# Nanobody variants against a Desulfovibrionaceae YhcH/YjgK/YiaL family protein

Target, a YhcH/YjgK/YiaL family protein: MIIDILKNASDYVALNPHFAKAFAFLNREDLADLEVGRHDVDGQNVYAVVAKGHGRKAEEALIETHDHYIDIQFVLRGTDSIGWKARHDLGPTIQASDPRSDVDFYEDPPTHWTDITPGMLGIYFPEDGHMPMISEGELHKVIVKVAMK

Starting nanobody, numbered sequentially: ELQLVESGGGLVQAGGSLTVSCAASGRVFKYQPLGWSRQAPGKERELVAGITASGRTNYADSVKGRFTISRDNAKNTLYLQMNSLKPEDTAMYYCAAHLEYGLFARSLGGYDYWGQGTQVTVSG

In silico complex, binder last:
Amino acid sequence: MIIDILKNASDYVALNPHFAKAFAFLNREDLADLEVGRHDVDGQNVYAVVAKGHGRKAEEALIETHDHYIDIQFVLRGTDSIGWKARHDLGPTIQASDPRSDVDFYEDPPTHWTDITPGMLGIYFPEDGHMPMISEGELHKVIVKVAMK
Amino acid sequence: ELQLVESGGGLVQAGGSLTVSCAASGRVFKYQPLGWSRQAPGKERELVAGITASGRTNYADSVKGRFTISRDNAKNTLYLQMNSLKPEDTAMYYCAAHLEYGLFARSLGGYDYWGQGTQVTVSG
């Protein structure tokens, strides 16, 4: 897990061959004007999801993990309180994995919390169990999905 | 695995009522924001109604006051009650779910999974 500001994102480009394109997408001048939903950035290597809406309560949420994609969680407006627990310490998934779906869910409560505010990003790797979208207000955020290889 | 199966479509007279339903598989149903969309012949798909895990609802202006979205977490079922039906409500109706991004009750672009659809035909 990495928590930083977008202005420092270049310090992490060596961690994955696709991060440079992901961070370039987040630096678009029109980023805040993009439509809600999926945006293709680089084929299967990088795509983004633009999200707007009211946050959820923690009791309405589950910890999730991904096997094939890294999440870059970037906030444009609002505060996203993202729960975290190390994947190593998670119990069994509550639903069987589907190879066509890059998400598993867990009933474990988070052990740590981070507030992602405007201009901040969180990078969540496959080893990071995370519970995003916890807020009492409106959120506008971009989730960039980056292939592990 | 999440699977979504719509049912309850059919032929109905204008002014009539119909309920369509969506059976979902899996143990994560109660955590998922859900919705209904429709696609009329020759038109683009549009969001009709959405419902959050906590039960907050939203509706397209074209159906507000006539349609009611609801969910039954014990039965893993999503419903759309359609009243005062009009010929322009004729469409294929699809249910949808968010998996990761539980904010999107208001637009098509936030839904991750779609069912195969159920046809509703309103004769005038």

All structures and binding changes were computed predictions, not measurements.

## Step 1: S54K

Binder Ser54, in CDR2, only grazed target Glu60. With lysine swapped in, the nanobody ended up a far weaker predicted binder than its parent, the starting design. No reliable pose emerged. Lysine could in principle pair with glutamate, so its bulk may have been the problem.

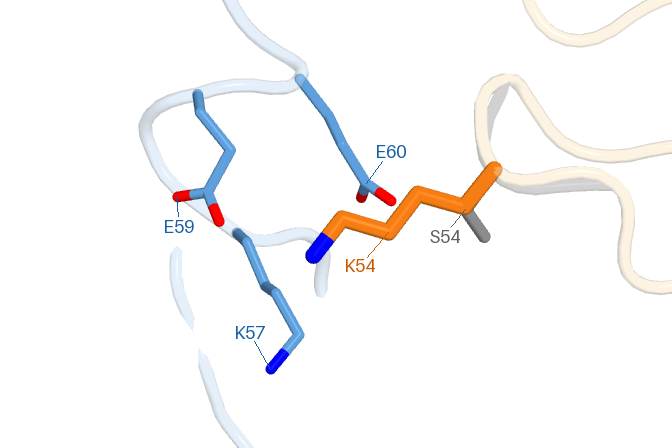
S54K laid onto the parent's pose near target Lys57, Glu59 and Glu60, with the old side chain gray, the new one orange and target residues blue. Throughout, dashed lines are the polar contacts of just the one model drawn; the text follows the consensus of the predictions, so the two can differ.

## Step 2: Y31L, E100Q and L103W

In CDR1, Tyr31 lay against target Glu60, Ala61 and Leu62. In CDR3, Glu100 formed a salt bridge with target Lys145, and Leu103 contacted a target patch including Gly53, Met133 and Leu139. Relative to the parent, predicted binding deteriorated sharply. The variant could not be placed reliably, and no single mutation could be blamed.

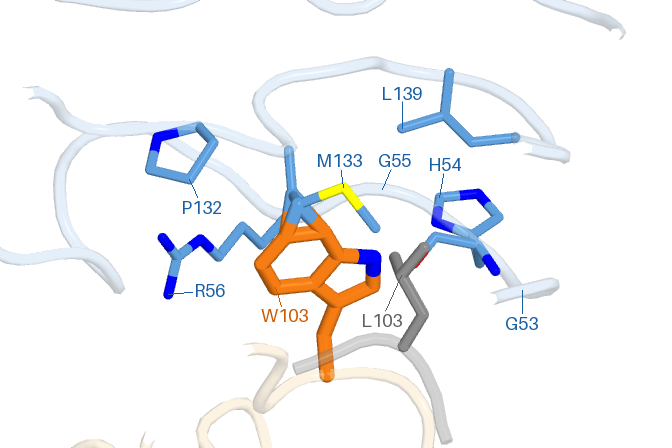
L103W near target Gly53, Met133 and Leu139.

## Step 3: Y31R, Y101W and F104W

This step replaced binder Tyr31 along with two CDR3 aromatics: Tyr101, which touched target Met133 and Ile143, and Phe104, which touched target Val50 and Ala51. The modelled result was a large loss of binding, again without a dependable pose. Two tryptophans may have crowded CDR3, although the loss of the Tyr31 ring could also have mattered.

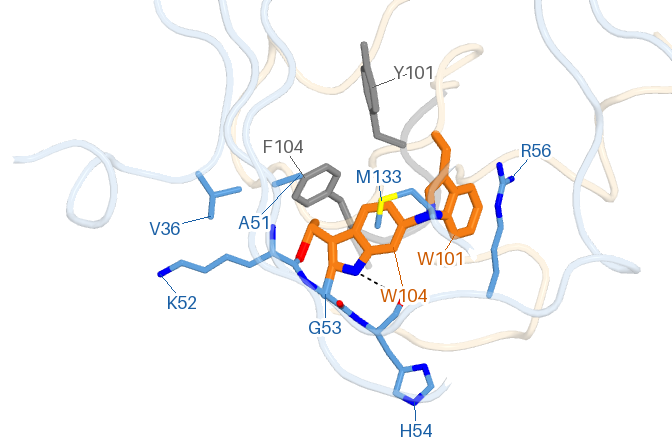
F104W and Y101W near target Val36, Ala51 and Met133.

## Step 4: V28I and E100R

In CDR1, Val28 sat against target Leu62, Ile94 and Phe105, while binder Glu100 paired with target Lys145 but lay near the like-charged Glu64. The variant was predicted to keep roughly the parent's affinity and was not retained. Ile28 kept the same partners, whereas Arg100 only brushed target Tyr47 and Ser101. Relief of charge repulsion may have offset the lost salt bridge.

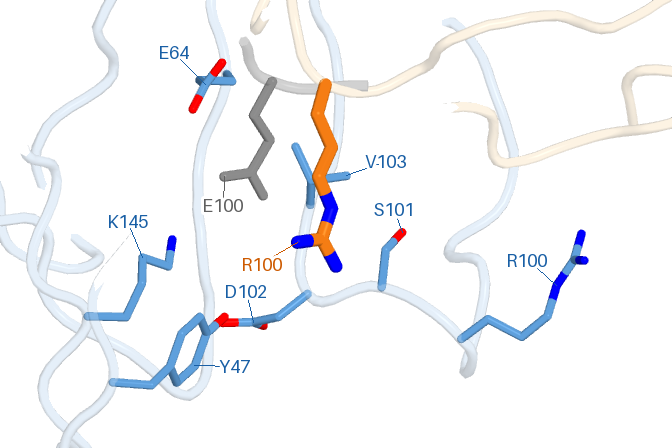
E100R near target Glu64, Ser101 and Lys145.

## Step 5: L103T and F104Y

Binder Leu103 and Phe104 together covered the target strand from Val50 to Gly53. When modelled, the double mutant performed about like the parent, which was kept. Both new residues made only glancing contact with target Met133, so the contacts did not explain why the change was tolerated.

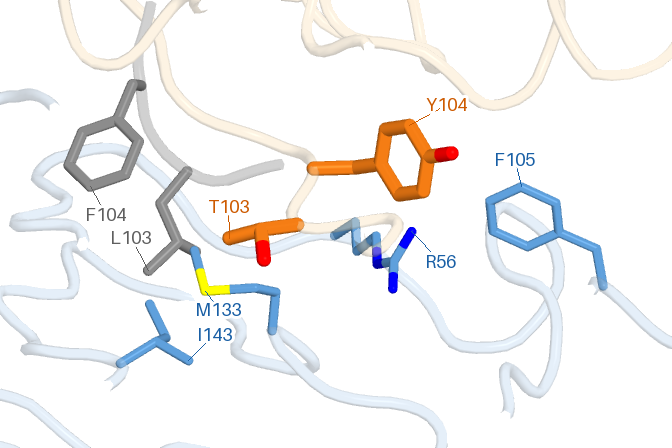
L103T and F104Y near target Arg56 and Met133, with the parent laid onto the new pose.

## Step 6: L103I and F104D

The same two binder residues on that strand became isoleucine and aspartate. Predicted binding improved greatly, and this variant became the parent. Ile103 spanned target Ala51 to His54 while still reaching Met133 and Leu139, and Asp104 met target Gly53 despite the nearby negative charge of Glu138. Binder Tyr101 and Ser107 gained contacts with target Lys145 and Val36, respectively. CDR3 probably seated better, though neither mutation was tested alone.

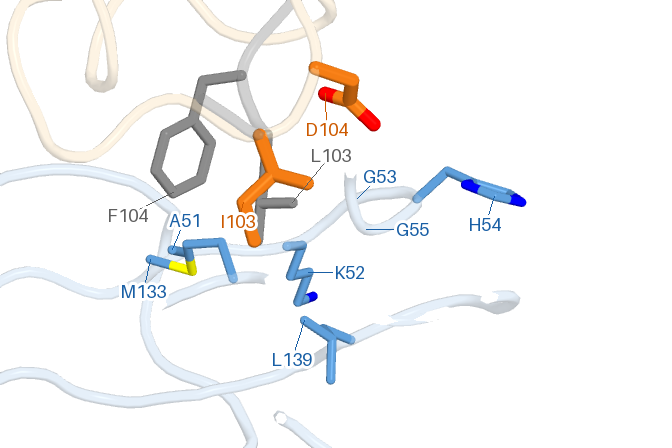
L103I and F104D beside target Ala51 to Gly55, Met133 and Leu139.

## Step 7: L34F, A53G and I103L

Binder Leu34 had no stable target contact, Ala53 in CDR2 grazed target Glu60, and Ile103 lay along target Ala51 to His54. With all three swapped, the nanobody ended up a weaker predicted binder. Phe34 and Gly53 made no lasting contact, Leu103 missed target His54, and the contacts just gained by binder Tyr101 and Ser107 disappeared. CDR3 may have loosened, but the responsible mutation was not isolated.

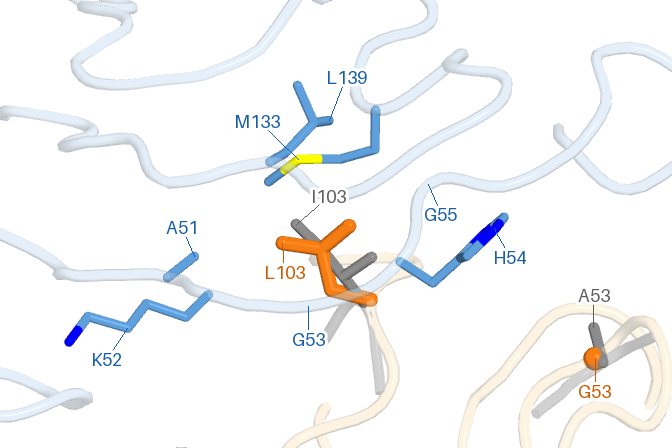
I103L and A53G, shown with target Ala51 to Gly55 and Met133.

## Step 8: S107M and G109R

In CDR3, Ser107 rested on target Val36, and Gly109 skimmed target Val36, Gly37 and Arg38. Computed binding deteriorated relative to the parent. Met107 touched target Ala51 instead, Arg109 found no steady partner, and binder Ile103 lost target Lys52 and Leu139. Extra bulk at 107, or a positive charge near target Arg38, may have displaced the loop.

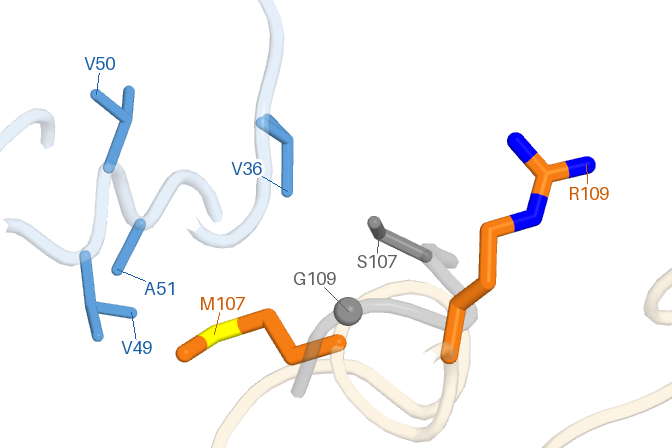
S107M and G109R near target Val36 and Ala51, with the parent laid onto the new pose.

## Step 9: R27A

In CDR1, Arg27 lay against target Ile94 and hydrogen-bonded to its backbone. The predicted result of trimming it to alanine was a loss of binding. Ala27 kept only a backbone hydrogen bond to target Gln95, suggesting that the long, hydrogen-bonding side chain had helped hold CDR1 on this target loop.

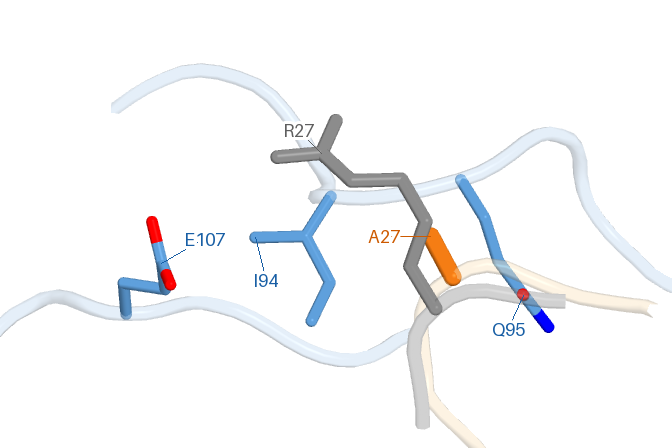
R27A near target Ile94, Gln95 and Glu107.

## Step 10: R56L and E100H

In CDR2, Arg56 hydrogen-bonded to target His54, while binder Glu100 touched target His66 and paired with Lys145. The variant was predicted to lose much of its affinity. Leu56 still touched target His54 but could not supply the hydrogen bond, and His100 merely brushed target Val103. Either lost polar interaction could have contributed, though the tolerance of E100R in step 4 pointed toward position 56.

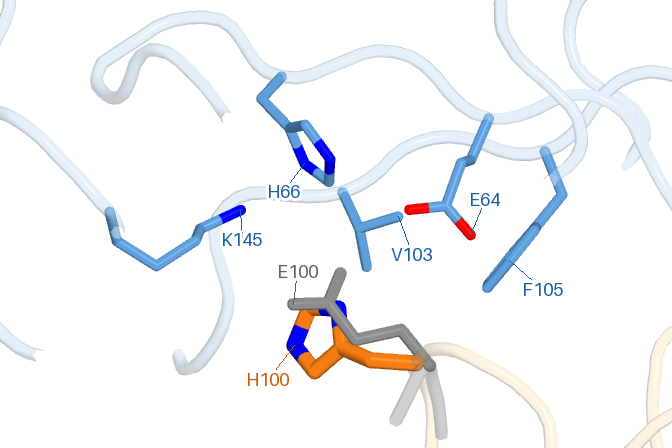
E100H near target Glu64, His66, Val103 and Lys145.

## Step 11: V28F, I103L and S107G

Binder Val28 contacted target Ile94, Gln95 and Phe105, while Ile103 and Ser107 held CDR3 against the target's Ala51 strand and Val36. When modelled, the variant fell far short of the parent. Phe28 added target Leu62, but Leu103 moved to target Val49 and Ile143, and Gly107 lost contact. A bulky ring in CDR1 or a more flexible CDR3 may have disturbed the fit.

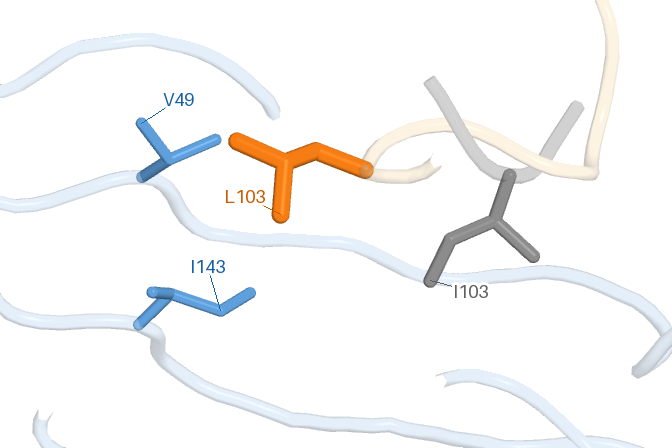
I103L near target Val49 and Ile143, with the parent laid onto the new pose.

## Step 12: R27W and S107L

Binder Arg27 engaged target Ile94 and Gln95, and binder Ser107 touched target Val36. With both made hydrophobic, predicted binding declined. The pose shifted, leaving Trp27 scarcely in reach of target Gln95, while Leu107 settled on target Lys52 and Gly53 and binder Ile103 lost target Ala51 and Lys52. As in step 8, a larger residue at 107 may have competed with Ile103 for the strand.

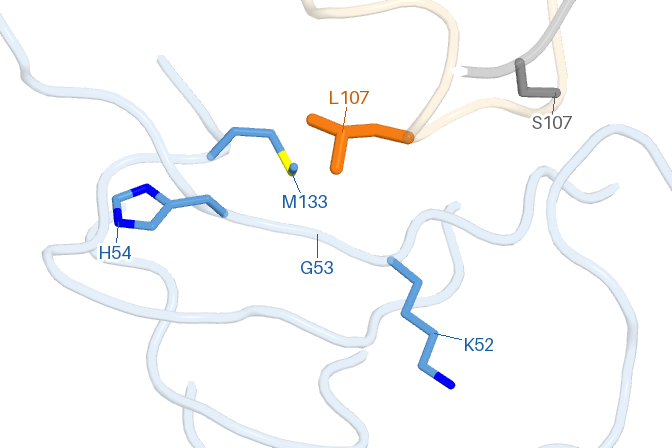
S107L near target Lys52, Gly53 and Met133, with the parent laid onto the new pose.

## Step 13: V28I and G110L

Binder Val28 sat on target Ile94, Gln95 and Phe105, and Gly110 in CDR3 hardly reached target Val36. With both swapped, the nanobody ended up a stronger predicted binder and became the parent. Ile28 added target Leu62 and a backbone hydrogen bond to Gln95, while Leu110 covered target Val36 and Ala51. Both plausibly buried more nonpolar surface, but their contributions were not separated.

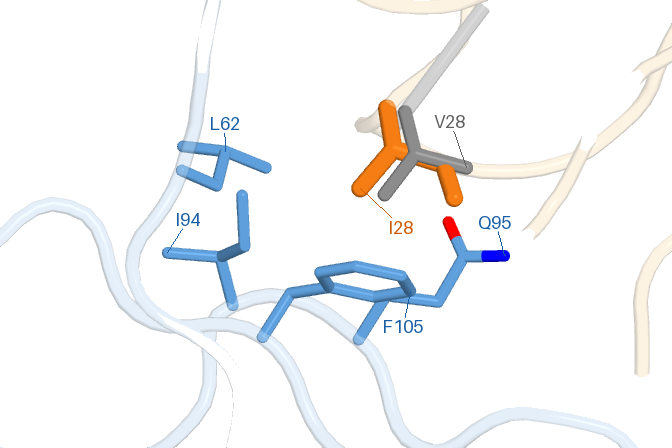
V28I among target Leu62, Ile94, Gln95 and Phe105.

## Step 14: Y31W

Binder Tyr31 lay across target Glu60, Ala61 and Leu62. With tryptophan there, predicted binding persisted essentially unchanged, and tyrosine was kept. Trp31 held the same contacts and also reached target Ile94, suggesting that either aromatic side chain covered this patch adequately.

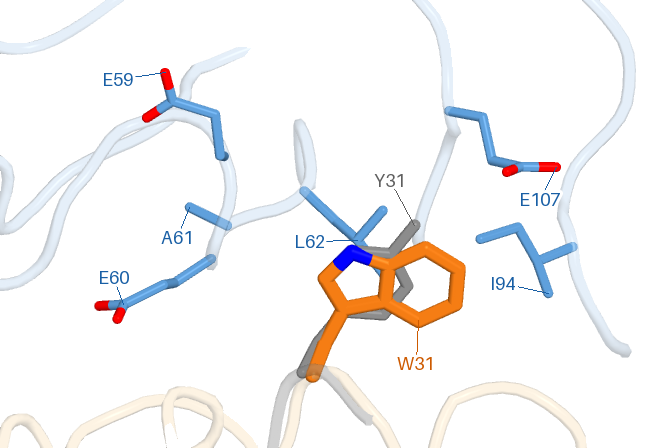
Y31W near target Glu60, Ala61, Leu62 and Ile94.

## Step 15: S54G

In this parent, binder Ser54 touched and hydrogen-bonded to target Glu60. The modelled result of removing its side chain was an improvement in binding, and the mutation was carried forward. Gly54 only grazed that glutamate, so the contacts did not explain the gain. Together with S54K, the result suggested that small size or backbone freedom mattered more here than a polar contact.

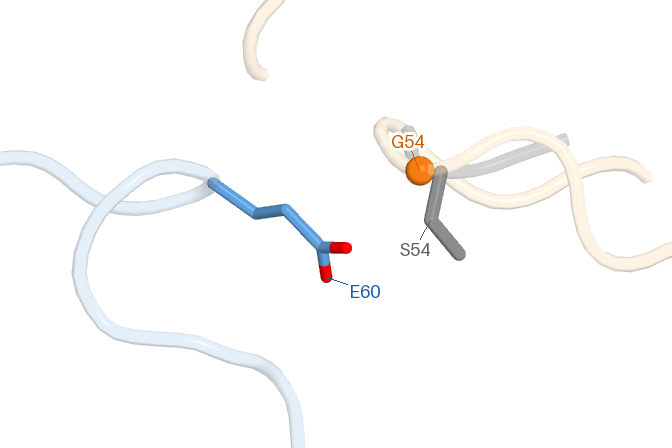
S54G beside target Glu60.

## Step 16: E100R, I103L and G109E

Binder Glu100 paired with target Lys145 but lay near the acidic Glu64 and Asp71. Binder Ile103 covered target Lys52 to Gly55 and Met133, and binder Gly109 skimmed target Gly37. The variant was predicted to gain affinity and was adopted.

Arg100 rested on target Ser101, Leu103 on target Ala51 to Gly53 and Met133, and Glu109 on target Val36. Removing a negative charge from acidic surroundings and adding contact at 109 may have outweighed the loss of the salt bridge and of binder Arg27's hydrogen bonds to target Ile94 and Gln95. No single mutation could be credited.

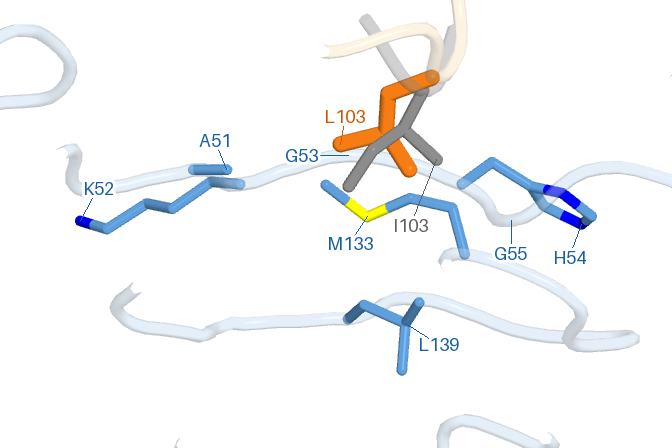
I103L beside target Ala51 to Gly55 and Met133.

## The final design and what the predictions favored

The best design came from step 16, carried V28I, S54G, E100R, F104D, G109E and G110L, and was predicted to bind far better than the start.

Final nanobody: ELQLVESGGGLVQAGGSLTVSCAASGRIFKYQPLGWSRQAPGKERELVAGITAGGRTNYADSVKGRFTISRDNAKNTLYLQMNSLKPEDTAMYYCAAHLRYGLDARSLELYDYWGQGTQVTVSG

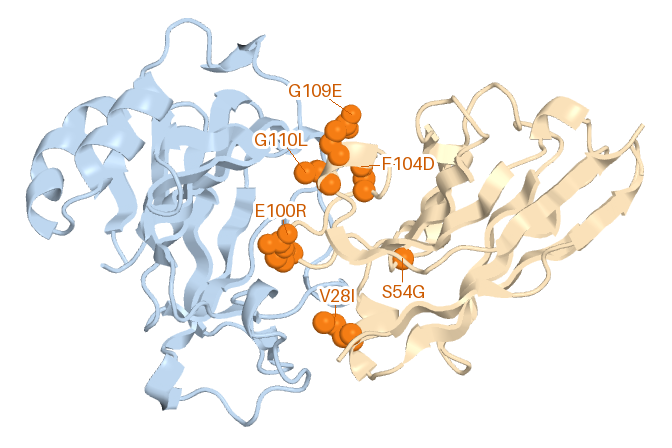
The final complex, with the target pale blue, the binder pale orange and side chains that differ from the start as orange spheres.

In CDR1, the predictions favored arginine at 27 against target Ile94 and Glu107, a branched aliphatic residue at 28 against target Phe105, and an aromatic at 31 over target Ala61 and Leu62. In CDR2, they favored glycine at 54 and, less certainly, arginine at 56 to hydrogen-bond with target His54.

In CDR3, where mutations were only tested in combination, they favored leucine or isoleucine at 103 against the target's Ala51 strand and Met133, with Asp104 hydrogen-bonding to the backbone of target His54. Binder Glu109 and Leu110 covered target Val36, and arginine suited position 100 without a salt bridge. The unchanged binder residues Leu99, Tyr101 and Arg106 met target Phe105, Val49 and Glu138, respectively.

The predictions disfavored lysine at binder position 54 and alanine at 27. They also disfavored combinations that replaced Ser107 or Arg56, or that put large aromatics at 27, 28 or 103, or tryptophans at 101 and 104.